# A minibinder at the strand edge of a Big-1 domain

A tyrosine stood out at this site, its aromatic ring set among isoleucines and valines on an exposed strand edge, with an aspartate nearby. It belonged to the target, a Big-1 domain-containing protein from a Gemmatimonadota bacterium, possibly represented here by a single domain. All structures and binding effects described here were computed, not measured.

Target sequence: MGTAKAGCCCRAQPTVNSVHGDLIHGEKGVHRTMIRARAEVGWRRSVAVGISVLALVGCTLTTDAPRPHILGYISGDLQTAAAGTALADPLTVIVIDQYGNALSNVTVNWAVVSGGGTLSAPATPSDLNGVAQVTYTAGPTAGSATITATVAGVGTLTFTATIT

Starting binder, 64 residues: SSEEKKYMLKIAKKIIKKIKENKIPSKFKDNEPYSYKMEKEGDIYYFYVFDKDDPTPMRFVMNQ

A model of the two together, with the target as the first chain:
Amino acid sequence: MGTAKAGCCCRAQPTVNSVHGDLIHGEKGVHRTMIRARAEVGWRRSVAVGISVLALVGCTLTTDAPRPHILGYISGDLQTAAAGTALADPLTVIVIDQYGNALSNVTVNWAVVSGGGTLSAPATPSDLNGVAQVTYTAGPTAGSATITATVAGVGTLTFTATIT
Amino acid sequence: SSEEKKYMLKIAKKIIKKIKENKIPSKFKDNEPYSYKMEKEGDIYYFYVFDKDDPTPMRFVMNQ
Repeated sequence: MGTAKAGCCCRAQPTVNSVHGDLIHGEKGVHRTMIRARAEVGWRRSVAVGISVLALVGCTLTTDAPRPHILGYISGDLQTAAAGTALADPLTVIVIDQYGNALSNVTVNWAVVSGGGTLSAPATPSDLNGVAQVTYTAGPTAGSATITATVAGVGTLTFTATIT
Repeated sequence: SSEEKKYMLKIAKKIIKKIKENKIPSKFKDNEPYSYKMEKEGDIYYFYVFDKDDPTPMRFVMNQ
């Protein structure tokens, strides 16, 4: 436990530190008098250990939980469709976490900002590859349409379509 | 900063790899050569990667 930062929470590969594992904690055998992280708070080291205790409680996760960090464009921009018809390709984005990995089950919110038309859904979740898609159907008025994809806490990407 | 640009380029390469591995429909089938641009608006970063074959840049947005 000494240095709470030691690889417990920072390992990219959660090789069980408990493999070496005489994690001598709490009520389990302590070679020394005790120096266990848990229910014991002797000696007011609890405050410093309080941070460590939070790390232990949260260290069932060896790293911070993945969260949406980056929203990236994949495909579907600059398409043209006749009024009243759907774009040939869906609007497609990818969601990436703070570790650079694809992140699934993130809600991507889609909106038509201008130009009219309809979306197949107002929001779609990212899939196992981090990919979210929506289909856009052009409205009745020729011109330019602008559609956005937004992930809360990350930002917004813009797509443009031409309606003929 | 250069570290942010390096990170964003790493992400772009991962996305291109996912596109190829999973055959996700995309115009970005080749990640070479890169030309890039980064813009900041408040705490939001916009990162653009331009492919020689496609006028639509690969685009990313991140907060912070």

The binder's third strand ran along the target's edge, with backbone hydrogen bonds from Arg59 to that tyrosine, Tyr73, from Val61 to Leu71, and from Asn63 to Val154. The binder's first helix laid Tyr7, Ile11, Ile15 and Ile19 over a mostly hydrophobic patch that included Ile70, Ile74, Ile94 and Ile96. Residues numbered above 64 always belong to the target, and the rest to the binder unless marked otherwise.

Each mutant was built from the best design so far, called the reference, and compared with it.

## The pairing strand

With S26V+M62L, the mutant was predicted to bind less well than the reference, which stayed in place. Met62 had rested against target His69 and Ile70, while loop residue Ser26 only grazed Ile74 and Ser75. The mutant could not be placed on the target with confidence, so its contacts offered no explanation and neither change could be singled out.

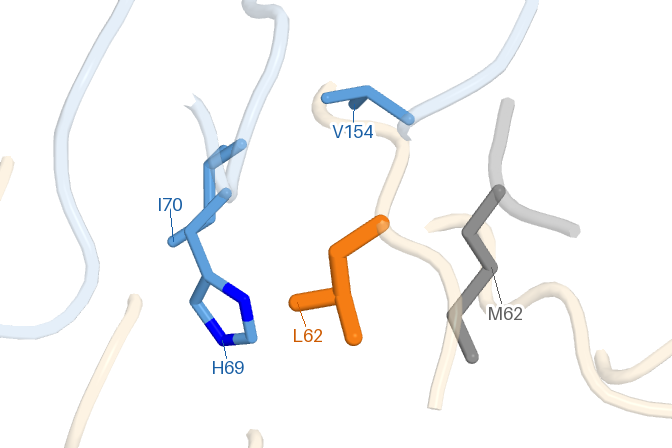
M62L near target His69, Ile70 and Val154, with the old side chain gray, the new one orange and target residues blue. Only one of the repeated predictions is pictured each time, with dashes for its possible hydrogen bonds; the text follows the consensus of the predictions, so the two can differ.

F60L brought a possible gain in predicted affinity and became the reference. Phe60 had touched target Ile70 and Gly72, whereas leucine touched only Ile70. A lost contact does not explain a gain, though a smaller hydrophobic side chain may have fitted more comfortably beside the paired strands.

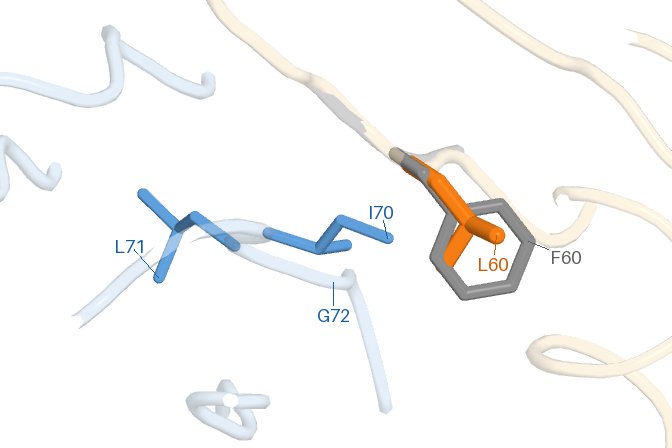
F60L beside target Ile70, Leu71 and Gly72.

When R59M+M62Q was applied, modelled binding weakened greatly, and the pair was dropped. Arg59 had lain against target Tyr73, formed a salt bridge with Asp77 and donated a hydrogen bond to the backbone of Thr158. Methionine kept only the backbone bond to Tyr73 and leaned on Leu157 instead, while Val61 lost its side-chain contact with Leu71. Gln62 added a hydrogen bond to His69, and Lys27 a salt bridge to Asp89, but these evidently did not compensate.

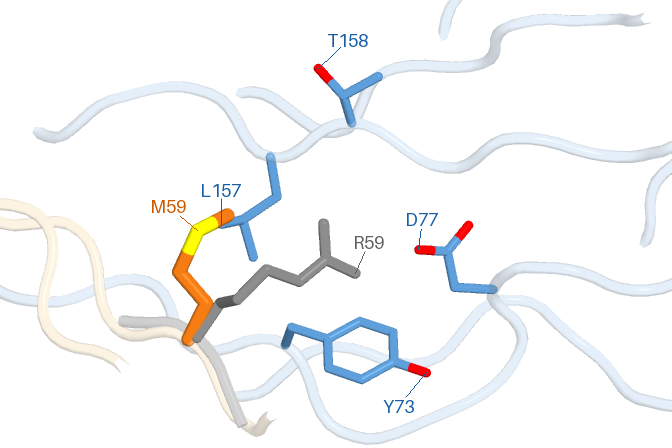
R59M among target Tyr73, Asp77, Leu157 and Thr158.

M58V+N63T left the reference far ahead as a predicted binder. Position 58 brushed target Tyr73 as either methionine or valine. Asn63 had sat against Val154, but threonine only skimmed His69, Gly153 and Val154. The end of the strand may have loosened, although the two changes were not tested apart.

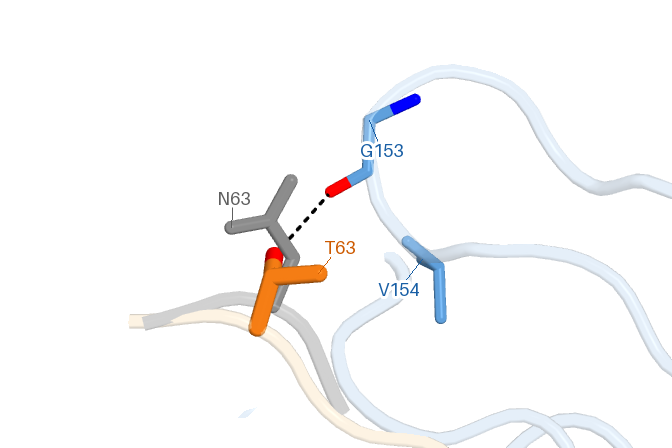
N63T beside target Gly153 and Val154.

M58K+N63F signalled a possible loss of predicted affinity and was set aside. Lys58 gave up the faint contact with target Tyr73, while Phe63 covered Gly153 and Val154 and made a backbone bond to Val154. The binder also moved: Tyr7 and Met8 left Ile70, and Leu9 met Ile94, Ile96 and Asn101. A better-looking local contact had come with a rearranged helix.

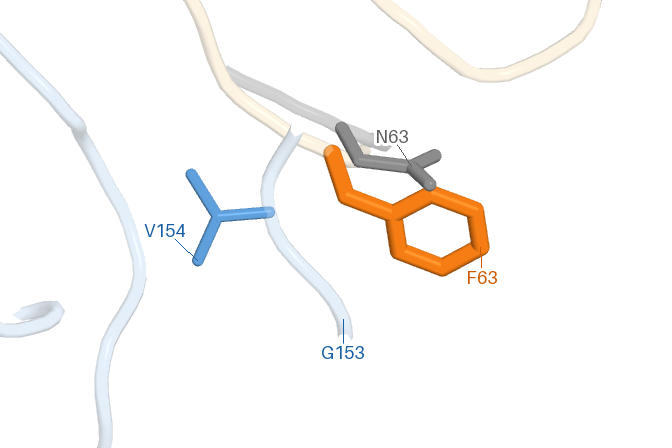
N63F beside target Gly153 and Val154.

Under M62A+N63R, the hold on the target was expected to weaken, so the reference stood. Arg63 reached target Gly153 as well as Val154. Alanine at 62 kept Ile70 but lost His69, which suggested that a methyl group was too short to cover what methionine had.

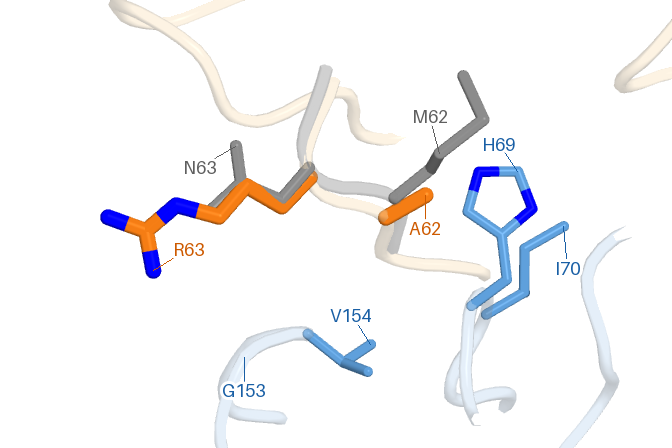
N63R and M62A near target His69, Ile70, Gly153 and Val154, with the old binder laid onto the new pose.

## The helix and the loop after it

With K14A+K18R, the reference remained the better predicted binder. On the helix, Lys14 had hydrogen-bonded to the backbone of target Gly100, and Lys18 had touched Ala102. Neither replacement held a lasting contact, and the binder slid, taking Tyr7 off His69 and Ile70. Lysine's amine can reach a loop carbonyl where alanine cannot, so losing that tether may have contributed.

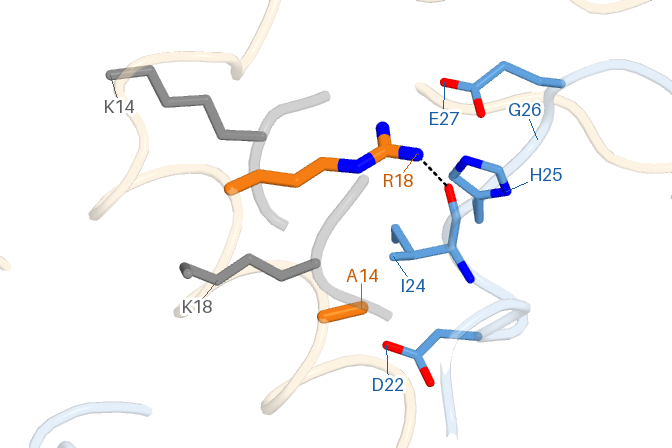
K14A and K18R near the target's Asp22, Ile24, His25, Gly26 and Glu27, with the old binder laid onto the new pose.

K6D+K18I registered a possible gain in computed affinity, and both changes entered the reference. Position 6 stayed clear of the target before and after. Ile18 traded lysine's contact with Ala102 for one with Ile94, and Phe28 settled against Ile74. Extending the helix's hydrophobic face was a plausible cause, but an indirect effect of Asp6 could not be excluded.

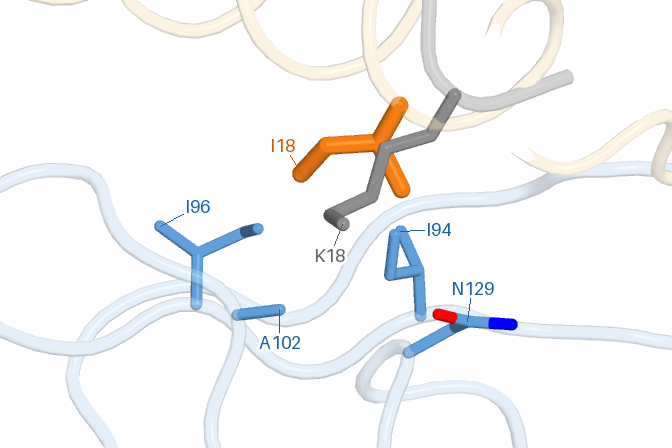
K18I among target Ile94, Ile96, Ala102 and Asn129.

Once F28I was introduced, predicted binding fell sharply, and phenylalanine was retained. From its loop, Phe28 had spanned target Tyr73 and Ile74, and isoleucine held neither. The binder shifted, with Tyr7 and Ile11 both leaving Ile70. This lone change suggested that hydrophobicity was not enough here, and that the ring's reach and flat shape helped seat the binder.

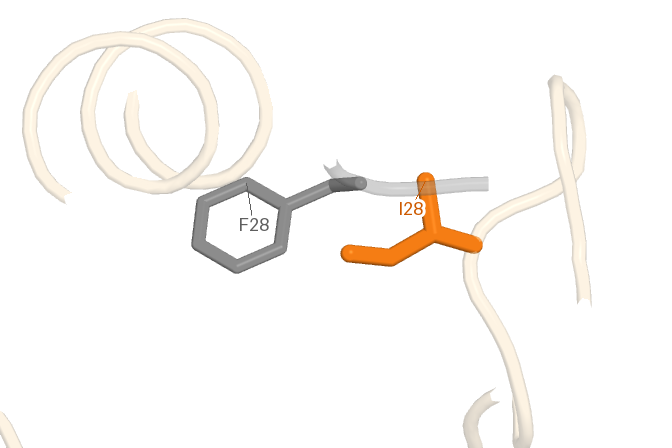
F28I, with the old binder laid onto the new pose and no target residue close enough to be drawn.

## Along the strand from Asp77 to Val154

R59Q+L60M was predicted to fall short of the reference and was not kept. Gln59 preserved the backbone bond to target Tyr73 and touched Leu157, but lost the packing against Tyr73 and the links to Asp77 and Thr158. Met60 regained Gly72 alongside Ile70. Glutamine is polar but shorter and uncharged, so it probably could not stand in for arginine.

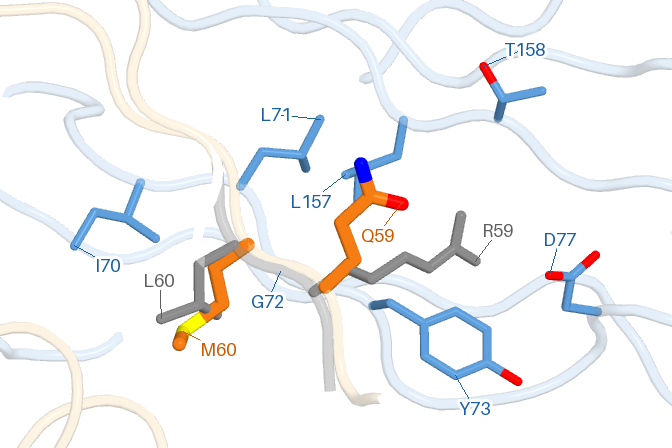
R59Q and L60M along target Ile70, Leu71, Gly72, Tyr73, Asp77, Leu157 and Thr158.

R59M on its own pointed to a large loss of predicted affinity and was discarded. Of arginine's interactions, only the backbone bond to target Tyr73 survived, and the binder adopted a different pose. This isolated the cost of replacing Arg59. Methionine offers length, but it has no charge for Asp77 and no donor for the Thr158 backbone.

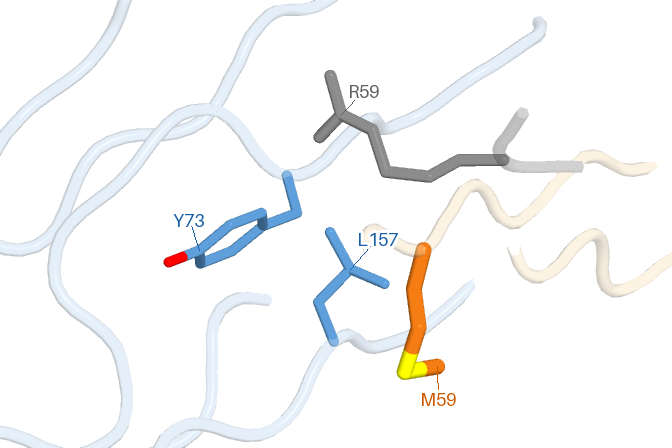
R59M near target Tyr73 and Leu157, with the old binder laid onto the new pose.

When E4I+N63R was applied, modelled binding strengthened, and this mutant became the reference. Position 4 on the helix made no consistent contact as either residue. Where Asn63 had simply touched target Val154, arginine lay across Gly153 and Val154 and made the backbone bond to Val154. Arg63 was the more visible candidate for the gain, though it was never tested alone. The result also hinted that M62A had been the liability in the earlier pairing with N63R.

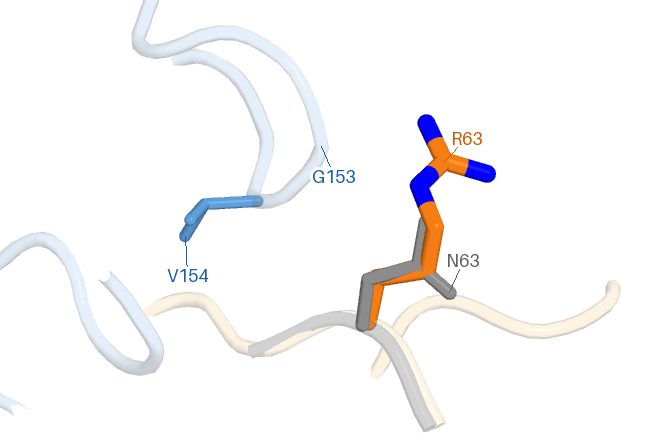
N63R beside target Gly153 and Val154.

With Y46Q+R63E, the mutant was expected to trail the reference, which was kept. Position 46, on the binder's second strand, grazed target Thr156 either way. Glu63 retained both its packing and its backbone bond with Val154 but no longer reached Gly153. Shorter reach, reversed charge or the loss of Tyr46 could each have mattered.

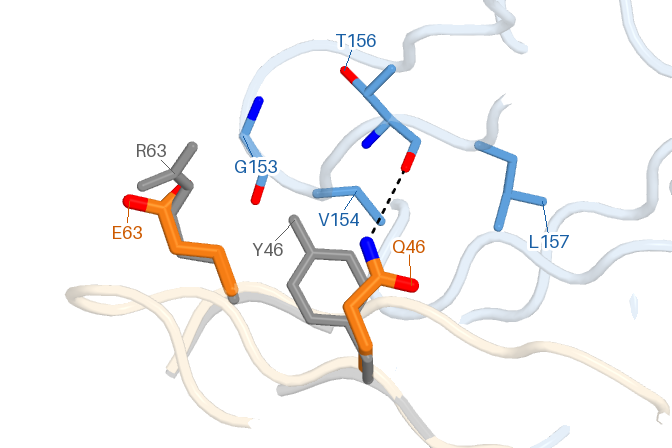
R63E and Y46Q near target Gly153, Val154, Thr156 and Leu157.

## The loop beside Tyr73 and the edges of the site

I19L+T56I appeared to leave predicted affinity about the same, and the reference was unchanged. Leu19 met target Ile74 just as isoleucine had. Ile56 kept threonine's contacts with Tyr73 and Leu78 and added Asp77, while binder Ile24 picked up Asn129. Both changes roughly preserved size, and the extra contacts brought no evident benefit.

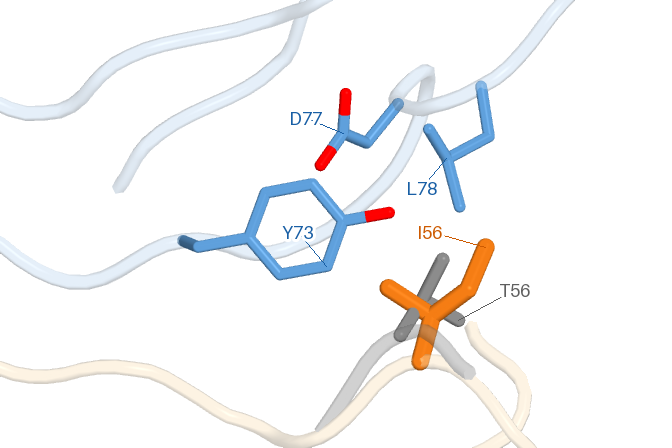
T56I beside target Tyr73, Asp77 and Leu78.

After P57M+L60E, binding was predicted to weaken severely, and neither change was adopted. Position 57 still only brushed target Tyr73, and Glu60 still touched Ile70. However, the binder moved, Phe28 left Tyr73 and Ile74, and Arg63 lost its backbone bond to Val154. A carboxylate against a hydrophobic side chain is usually costly, and removing proline may also have loosened the loop.

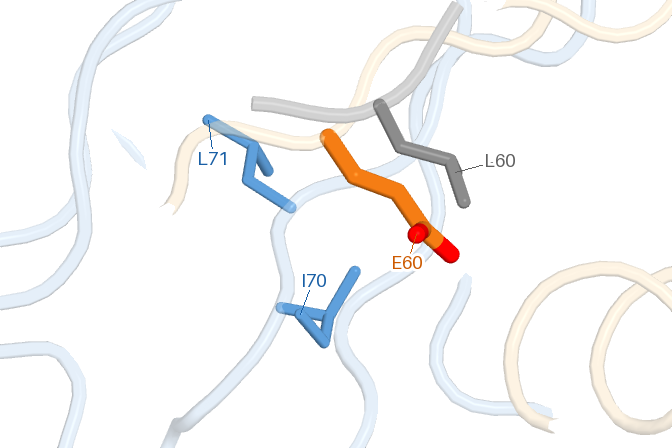
L60E near target Ile70 and Leu71, with the old binder laid onto the new pose.

K14I+R63Y left the reference much the stronger binder in the prediction. Lys14 had been bonded to the backbone of target Tyr99 and rested on Gly100, and isoleucine did neither. Tyr63 kept Val154 but lost Gly153. The helix moved, pulling Tyr7 away from His69 and Ile70. Both mutants lacking Lys14 had shifted, which fitted a tethering role, although each carried a second change.

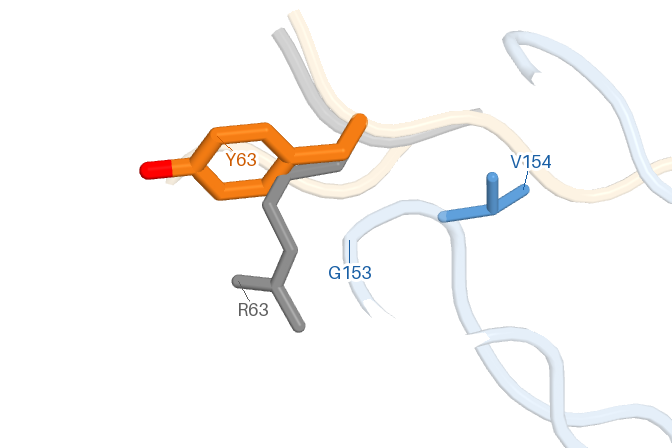
R63Y beside target Gly153 and Val154.

T56I+P57A carried a steep loss of computed affinity and was left behind. This time Ile56 held neither target Tyr73 nor Leu78, while Ala57 grazed Tyr73 as proline had. The binder shifted, and Tyr7 again came off His69 and Ile70. Because T56I had been tolerated alongside I19L, suspicion fell on P57A. Proline restricts the backbone and may have shaped the loop leading into the pairing strand.

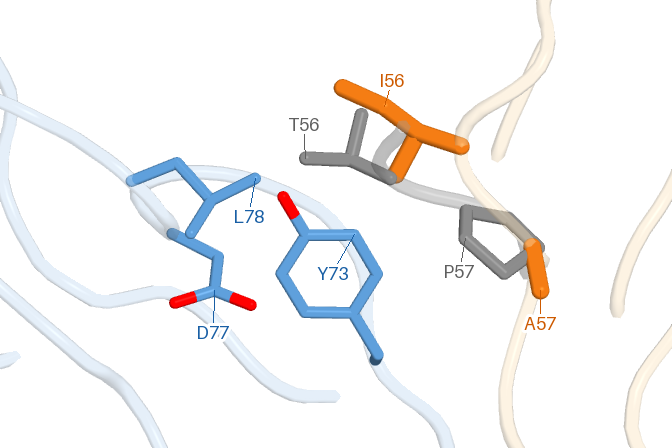
T56I and P57A near target Tyr73, Asp77 and Leu78.

## The whole interface

The best design carried E4I+K6D+K18I+F60L+N63R. It was predicted to bind far better than the starting design, with a confidently modelled interface.

Final binder: SSEIKDYMLKIAKKIIKIIKENKIPSKFKDNEPYSYKMEKEGDIYYFYVFDKDDPTPMRLVMRQ

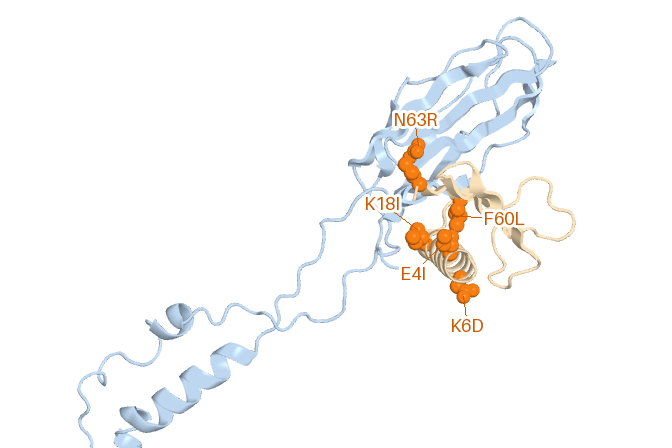
The final complex, with the target pale blue, the binder pale orange and side chains that differ from the start as orange spheres.

The predictions favored a binder strand paired through its backbone with target Tyr73, Leu71 and Val154. Position 59 called for arginine, whose long, charged side chain served Tyr73, Asp77 and Thr158 together. Leucine was preferred to phenylalanine at 60, against Ile70, and Val61 covered Leu71, Gly155 and Leu157 without ever being varied. Methionine at 62 and arginine at 63 were also favored, on the weaker evidence of paired changes.

Beside the strand, the predictions favored an aromatic ring at 28 over target Tyr73 and Ile74. The preferred helix presented isoleucines at 11, 15, 18 and 19 to Ile70, Ile96, Ile94 and Ile74. It was flanked by Tyr7 on His69 and Ile70, and by Lys14 on the backbone of Tyr99.

The clearest things to avoid were an uncharged replacement for Arg59 and an isoleucine in place of Phe28. Less certainly, the predictions argued against an acid at 60 and against removing Lys14 or Pro57. New contacts did not make up for a displaced helix, and every mutant that pulled Tyr7 off His69 and Ile70 was predicted to bind less well.